Scientist: The surface our antibody Fv covers is a patch of helices, strands and loops on a bacterial HIRAN domain-containing protein.

The target sequence is: MYEPSRVLLSFHIAGFQYADGALVLGDLKAGDKLTLCAERDNPHDPEAVAIYYGKTKLGYVPGNEVGPLSLMMYYGHEDVFEARVQQVAPERSPWHQVRVGLYVVDAR

The starting binder is: VH: EVQLVQSGAEVKKPGSSVKVSCKASGYTITKLGTHWVRQAPGQGLEWIGEINPAWDYTNYNQKFKDRATLTVDKSTSTAYMELSSLRSEDTAVYYCARTTAFKVYPPSLDIWGQGTLVTVSS VL: DIQMTQSPSSVSASVGDRVTITCKASQGISNYLAWYQQKPGKSPKLLIYAASPLASGVPSRFSDSGSGTDFTLTISSLQPEDFATYFCQQSNDDVLTFGGGTKVEIK

Computed backbone of the complex, before any changes:
Amino acid sequence: MYEPSRVLLSFHIAGFQYADGALVLGDLKAGDKLTLCAERDNPHDPEAVAIYYGKTKLGYVPGNEVGPLSLMMYYGHEDVFEARVQQVAPERSPWHQVRVGLYVVDAR
Amino acid sequence: EVQLVQSGAEVKKPGSSVKVSCKASGYTITKLGTHWVRQAPGQGLEWIGEINPAWDYTNYNQKFKDRATLTVDKSTSTAYMELSSLRSEDTAVYYCARTTAFKVYPPSLDIWGQGTLVTVSS
Amino acid sequence: DIQMTQSPSSVSASVGDRVTITCKASQGISNYLAWYQQKPGKSPKLLIYAASPLASGVPSRFSDSGSGTDFTLTISSLQPEDFATYFCQQSNDDVLTFGGGTKVEIK
């Protein structure tokens, strides 16, 4: 039996205050699974990787962290990663409220 | 073009209040945080507070919490900073500034108003 | 509040000189630091955010380094338009704080 997920990145969601996170903040908890979506068609930033909770857009992987991830997703390697909520701090400024861990999935 | 345009200079007596306006254009003022920062003559920068209407969020530097009030009027795209019980040491240039939009973390102050000189003298 | 200690408070330099400004945080702030330039009579201008990326339109002679508590802004070859006051600012805390500033003056 296994479940090791190796931490690749840990970051606060960029742009959380500008997306729809307020709608689901009360539902978010540590360990919740998030979906990454590469925005290849974004004319302002084709490297952008959006973060979703179900259908709700929470924001983005920070631009200073996103390069390697975006490249791997461009080449079709997104199935080796999973994103999960690490921390929710509703009492802080909106841009500090949600921290995400990006983990390498070991499917052995 | 994104810009912040502030109201003109004011001369105030001690004990009075001042309300500085900051009109935003080129973006939706309710979607981004607006910060207020002041600079006394020959001094550094001092953060007053932040307002983000979309989150119903306001946070103040404790030094100003009892005297400062930050508001936003969505219909005119204008942020306001009101400072009451003015003292001579409140003489400063007051700036509004916007947080960076989009994929930047942590947000930085990328667009600044031109500043409003408030002079408090008897 | 996180205290930001900036040094030196001023530096006299000539065009072409390499100028180094340091900023020290009273506790760890990861890479949550920005640098601003302010010319006399003007509002501050963002130079570097997240302790690495240059803001739009900022010349490549500006760079920074550091993480945690110790950060450095470097101007590799000072130009006439670079004579200004420089401020660091942390955003690790919800209360933003600025360094005291470094005035870069003509020697």

Colleague: These structures and binding effects, however believable, are computed rather than measured. Binder residues carry HC or LC for heavy or light chain, numbered sequentially along each; unprefixed residues are the target's. Each mutant is built on and compared with the template, the best design so far.

Scientist: Is HC T100→M + LC D94→N expected to keep, gain or lose binding?

Colleague: Likely to lose it. In the template, LC D94 forms a salt bridge with R92 and hydrogen-bonds to the S93 backbone, while HC T100 has no consistent contact. Losing the charge may be the cause, but the mutations come together and the mutant cannot be placed reliably.

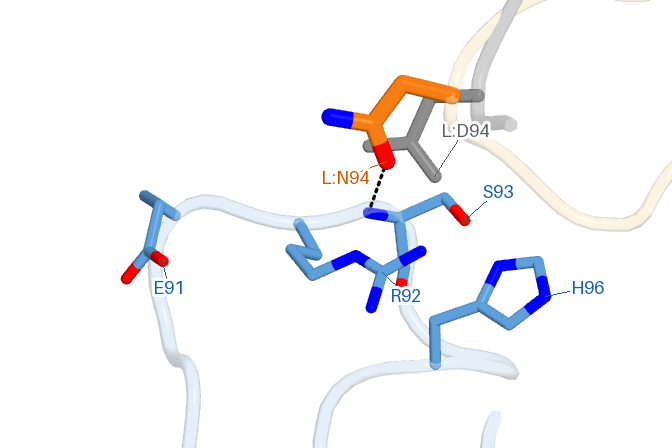
LC D94→N is shown near target R92, S93 and H96, with the old side chain gray, the new one orange and target residues blue. The close-ups each come from a single predicted structure, whose polar contacts are dashed; a bond that most other predictions lack is treated as absent in the text.

Scientist: Does HC A101→M bind more tightly than the template?

Colleague: No, predicted binding is essentially unchanged. Methionine rests against Y18, which alanine only grazes, but the extra contact brings no evident benefit, so alanine stays.

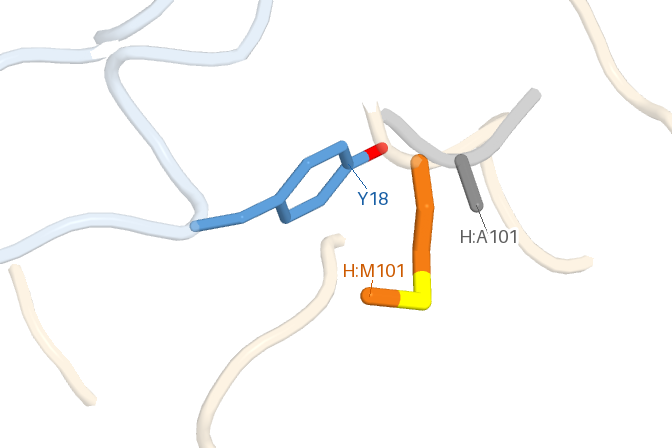
HC A101→M is shown beside target Y18.

Scientist: True or false: HC N52→T + HC A101→F weakens binding.

Colleague: False; modelled binding barely shifts. HC position 52 skims Q17 and HC position 101 skims Y18, before and after, so even a large ring finds little to hold. HC K103 loses contact with A48, and the template stands.

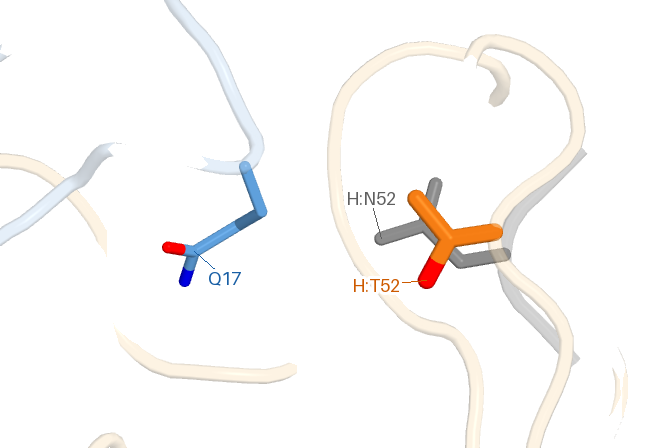
HC N52→T is shown beside target Q17.

Scientist: What is your verdict on LC D94→R: help, hindrance or neither?

Colleague: A predicted hindrance. An acid paired with R92 becomes a positive side chain, so repulsion is a reasonable inference, although there is no trustworthy bound structure to confirm it.

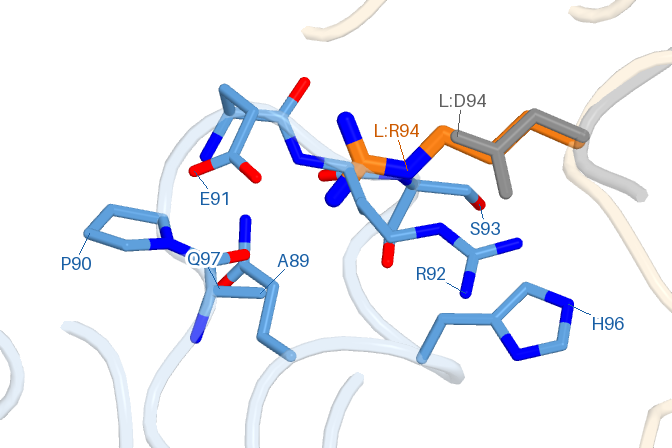
LC D94→R is laid onto the template's pose near target R92, S93 and H96.

Scientist: How does HC P107→M + LC A50→T affect affinity?

Colleague: No discernible effect is predicted. Methionine lies against W95 as proline does, and LC position 50 still only brushes N64. HC K103 loses its salt bridge with D45, while HC V104 gains contact with Y60 and a backbone hydrogen bond to G63. These changes may offset each other; neither mutation is kept.

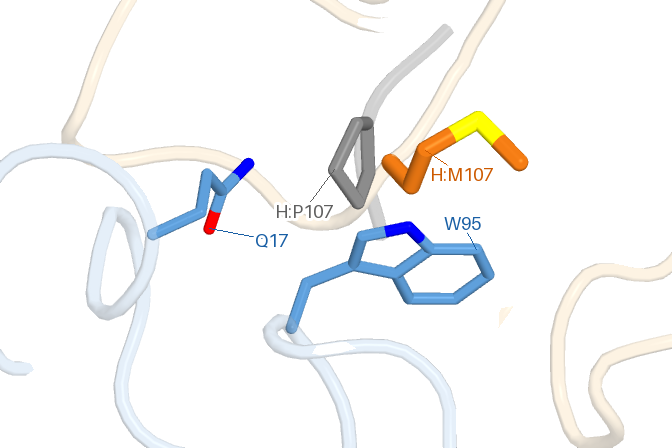
HC P107→M is shown with target Q17 and W95.

Scientist: Is HC V104→T a weaker or stronger partner?

Colleague: Far stronger in the predictions, and it becomes the template. Valine, in CDR-H3, hardly reaches A14 and G15. Threonine is similar in size but carries a hydroxyl; it hydrogen-bonds to D45, sits against Y60 and pairs backbones with G63. The binder shifts, and HC K103 exchanges its D45 salt bridge for a backbone bond to G15 and contact with Y18. A small polar group seems to suit this spot beside an acid, perhaps seating the whole loop better.

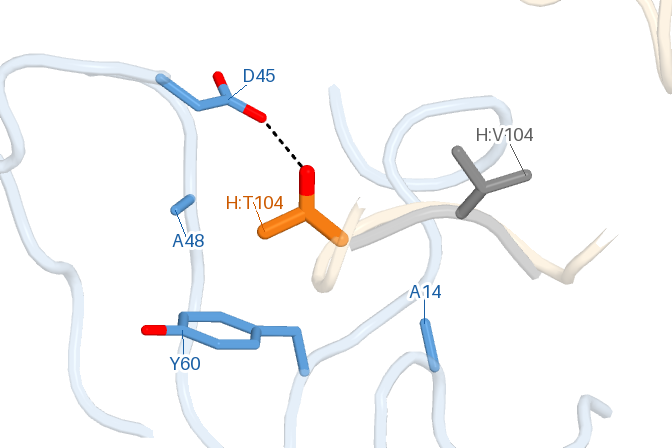
HC V104→T is shown near target A14, D45 and Y60, with the old binder laid onto the new pose.

Scientist: Should HC P107→S keep, gain or lose binding?

Colleague: It is expected to lose a great deal. Serine still meets W95 and adds a hydrogen bond to Q17, but HC P106 and LC Y32 both come away from W95. Proline's rigid ring may help arrange its neighbours around that tryptophan. Since methionine is tolerated in an earlier pair, nonpolar bulk may also serve.

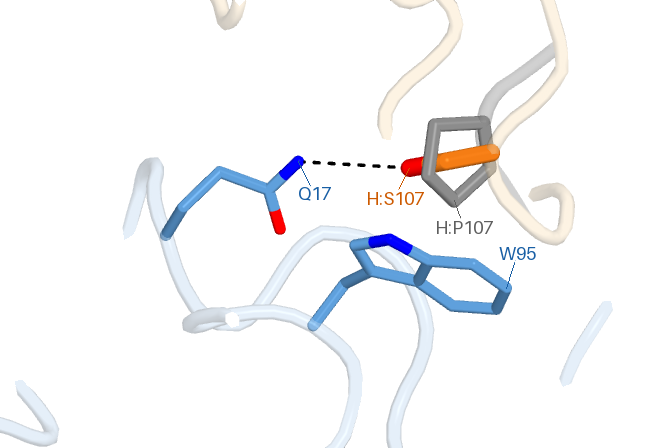
HC P107→S is shown with target Q17 and W95.

Scientist: Does HC W55→Y bind more tightly than the template?

Colleague: No, computed binding is much weaker. This CDR-H2 tryptophan spans F16, Q17, A22, P94 and Q97 and hydrogen-bonds to the Q17 backbone. Tyrosine bonds to the F16 backbone instead and gives up packing against F16 and Q97. Its smaller ring probably underfills the site.

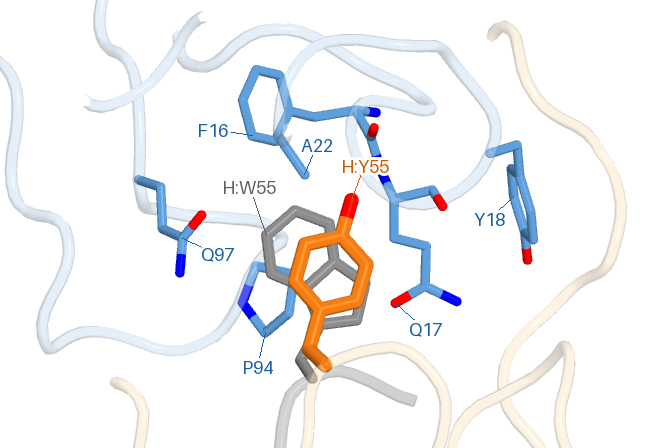
HC W55→Y is shown among target F16, Q17, A22, P94 and Q97.

Scientist: True or false: HC E50→D + HC K103→A makes a weaker binder.

Colleague: False; predicted binding hardly moves, and the template stays. HC position 50 loses only a glancing contact with S93, and HC Y57 loses its bond to that residue's backbone. HC A103 leaves Y18 but retains Y60 and the G15 backbone bond, suggesting that lysine's long, charged side chain is dispensable.

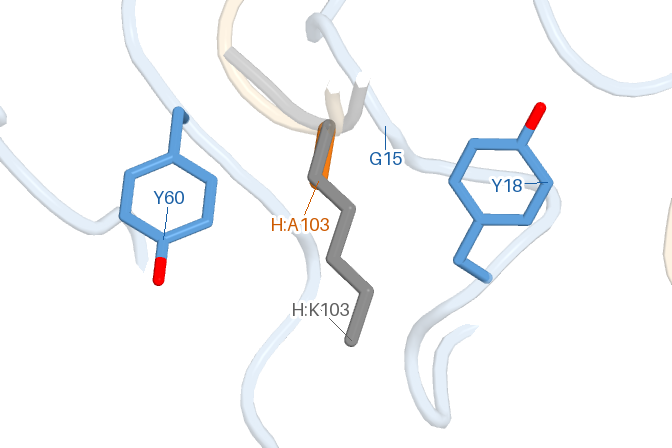
HC K103→A is shown with target G15, Y18 and Y60.

Scientist: Is HC T100→S + LC N31→Y a help, a hindrance or neither?

Colleague: A predicted help, and both mutations enter the template. In CDR-L1, asparagine hydrogen-bonds to N64 and E65; tyrosine keeps a bond to E65 and lies against both. HC position 100 bonds to Y18 through its backbone either way. Elsewhere, LC N92 gains a bond to H96, LC Y32 loses one to the H12 backbone, and HC K103 leaves Y18. The ring's added packing could explain the gain, but neither mutation appears alone.

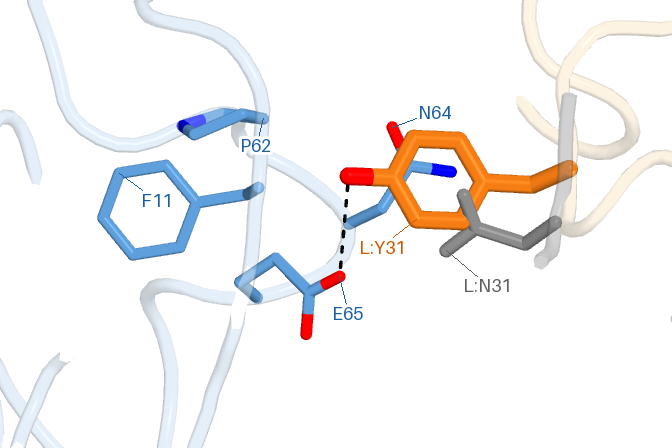
LC N31→Y is shown near target N64 and E65.

Scientist: Evaluate the effect of HC Y57→F + LC Y32→F on affinity.

Colleague: Modelled affinity drops sharply. Each ring loses its hydroxyl. HC F57 keeps R92 and S93 but leaves P94, while LC F32 keeps W95 but loses both its hydrogen bond and its packing with H12. The LC S91 backbone bond to H96 also goes. Either hydroxyl, or both, may matter.

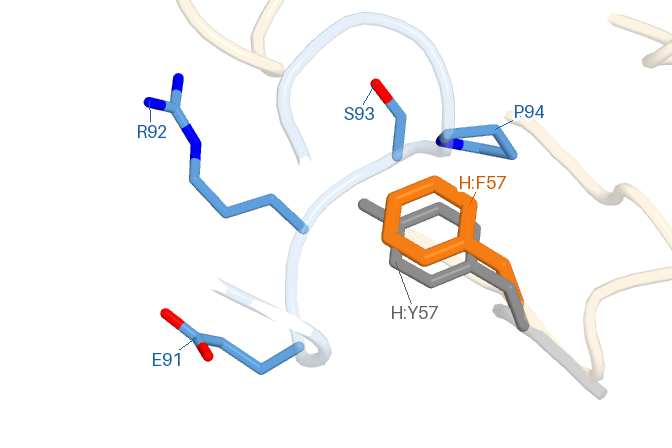
HC Y57→F is shown with target R92, S93 and P94.

Scientist: Is HC Y57→V a weaker or stronger partner?

Colleague: Weaker, the prediction suggests. Tyrosine stretches across R92, S93 and P94, whereas the short valine reaches only R92. HC E50 and HC N59 pick up hydrogen bonds to S93, apparently too little to replace the ring.

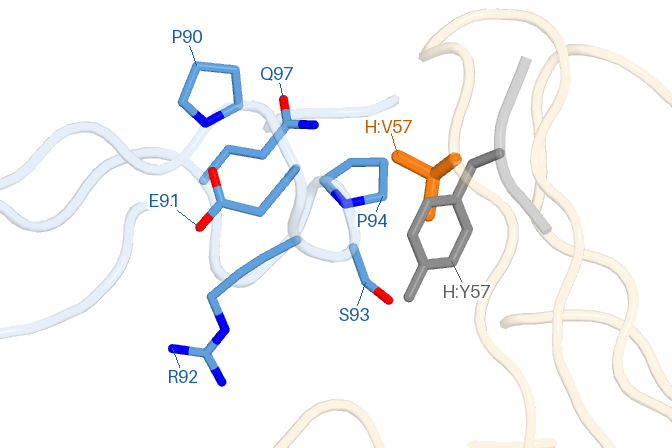
HC Y57→V is shown with target R92, S93 and P94.

Scientist: Would you expect HC A101→P + LC D93→Q to keep, gain or lose binding?

Colleague: A gain is expected, and this becomes the template. The contacts do not explain it: before and after, HC position 101 only grazes Y18, and LC position 93 only grazes R92 and H96. Proline might stiffen CDR-H3, but that is conjecture, and the credit cannot be divided.

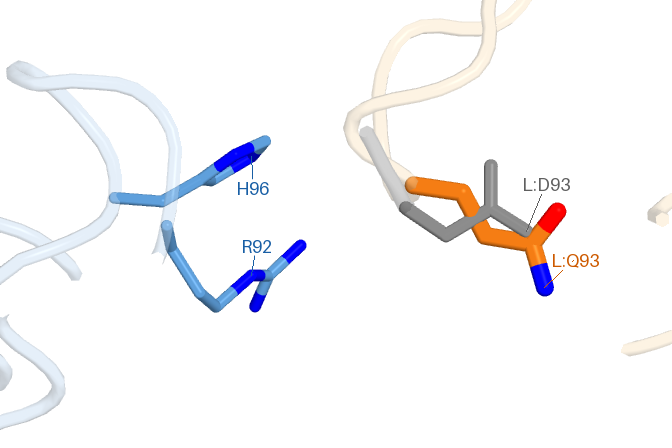
LC D93→Q is shown near target R92 and H96.

Scientist: Does LC Y31→W + LC D94→L bind more tightly than the template?

Colleague: No, predicted binding is far weaker, with no dependable pose. Tryptophan lacks the hydroxyl that tyrosine can offer E65. Leucine can reproduce neither aspartate's salt bridge with R92 nor its side-chain hydrogen bonding around S93 and H96. That fits the other LC D94 mutants, though the tryptophan may contribute.

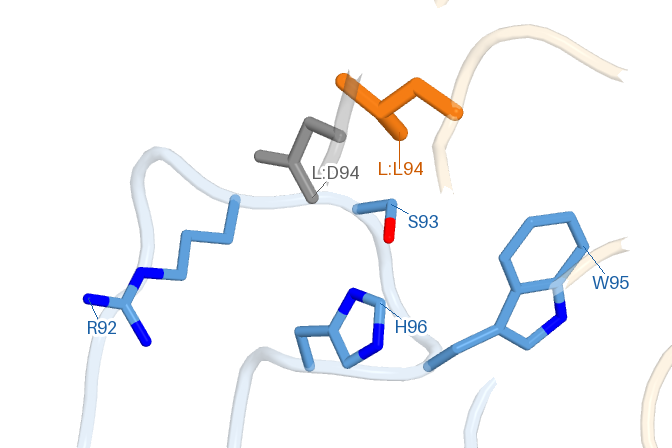
LC D94→L is shown with target R92, S93, W95 and H96.

Scientist: True or false: LC Y32→S weakens binding.

Colleague: True, as modelled. Tyrosine hydrogen-bonds to H12 and presses against both H12 and W95; serine scarcely reaches W95. The backbone bonds from LC S91 to H96 and LC N92 to R92 also disappear, so the tyrosine may help support neighbouring CDR-L3.

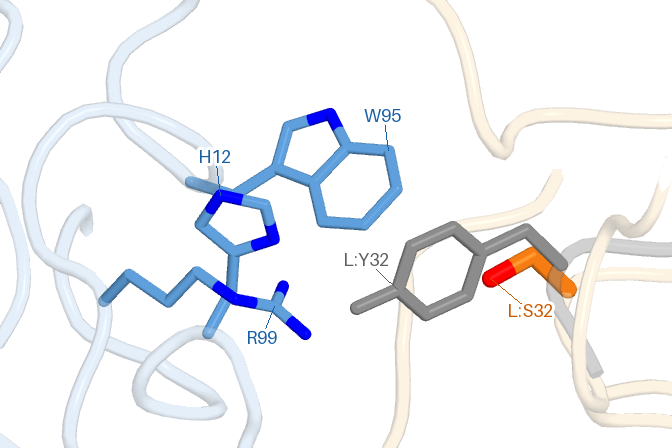
LC Y32→S is shown with target H12, W95 and R99.

Scientist: And your verdict on HC K103→E: help, hindrance or neither?

Colleague: Neither, by prediction, so lysine stays. Glutamate preserves the G15 backbone bond and the Y60 contact despite reversing the charge. Together with the alanine mutant, this suggests the position works mostly through its main chain.

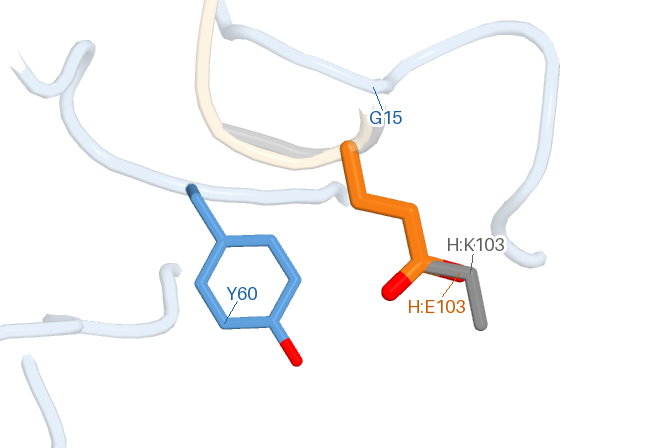
HC K103→E is shown with target G15 and Y60.

Scientist: Which design is best overall?

Colleague: The one carrying HC T100→S + HC A101→P + HC V104→T + LC N31→Y + LC D93→Q. It is predicted to bind far better than the start, with a confidently modelled interface.

Its sequence is: VH: EVQLVQSGAEVKKPGSSVKVSCKASGYTITKLGTHWVRQAPGQGLEWIGEINPAWDYTNYNQKFKDRATLTVDKSTSTAYMELSSLRSEDTAVYYCARTSPFKTYPPSLDIWGQGTLVTVSS VL: DIQMTQSPSSVSASVGDRVTITCKASQGISYYLAWYQQKPGKSPKLLIYAASPLASGVPSRFSDSGSGTDFTLTISSLQPEDFATYFCQQSNQDVLTFGGGTKVEIK

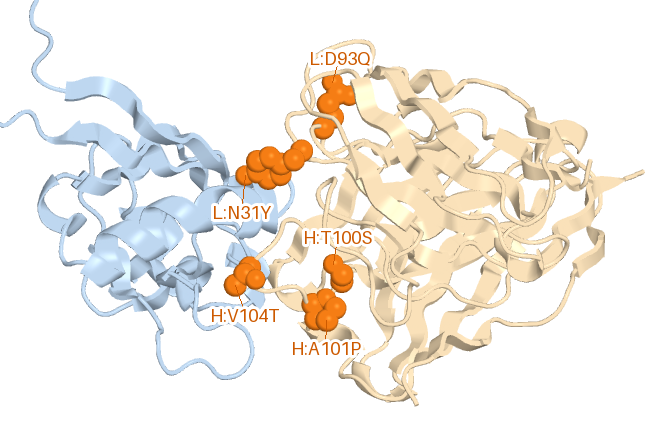
The whole final complex is shown with the target pale blue, the binder pale orange and side chains that differ from the start as orange spheres.

Scientist: What does this target want from a binder?

Colleague: The predictions favor broad aromatic contacts: tryptophan at HC 55 between Q17 and P94, tyrosine at HC 57 along R92 to P94, and tyrosine at LC 32 against H12 and W95. They also favor aspartate at LC 94 facing R92, and proline or perhaps another nonpolar residue at HC 107 on W95. Threonine at HC 104, beside Y60 and G63, gives the clearest single gain, although its D45 hydrogen bond is not evident in the final model. LC Y31 with HC S100, and HC P101 with LC Q93, are supported only as pairs.

HC 101 and HC 103 accept varied side chains. The predictions argue against shrinking the aromatic anchors, stripping the hydroxyls from HC Y57 and LC Y32 together, putting serine at HC 107, or removing the negative charge at LC 94.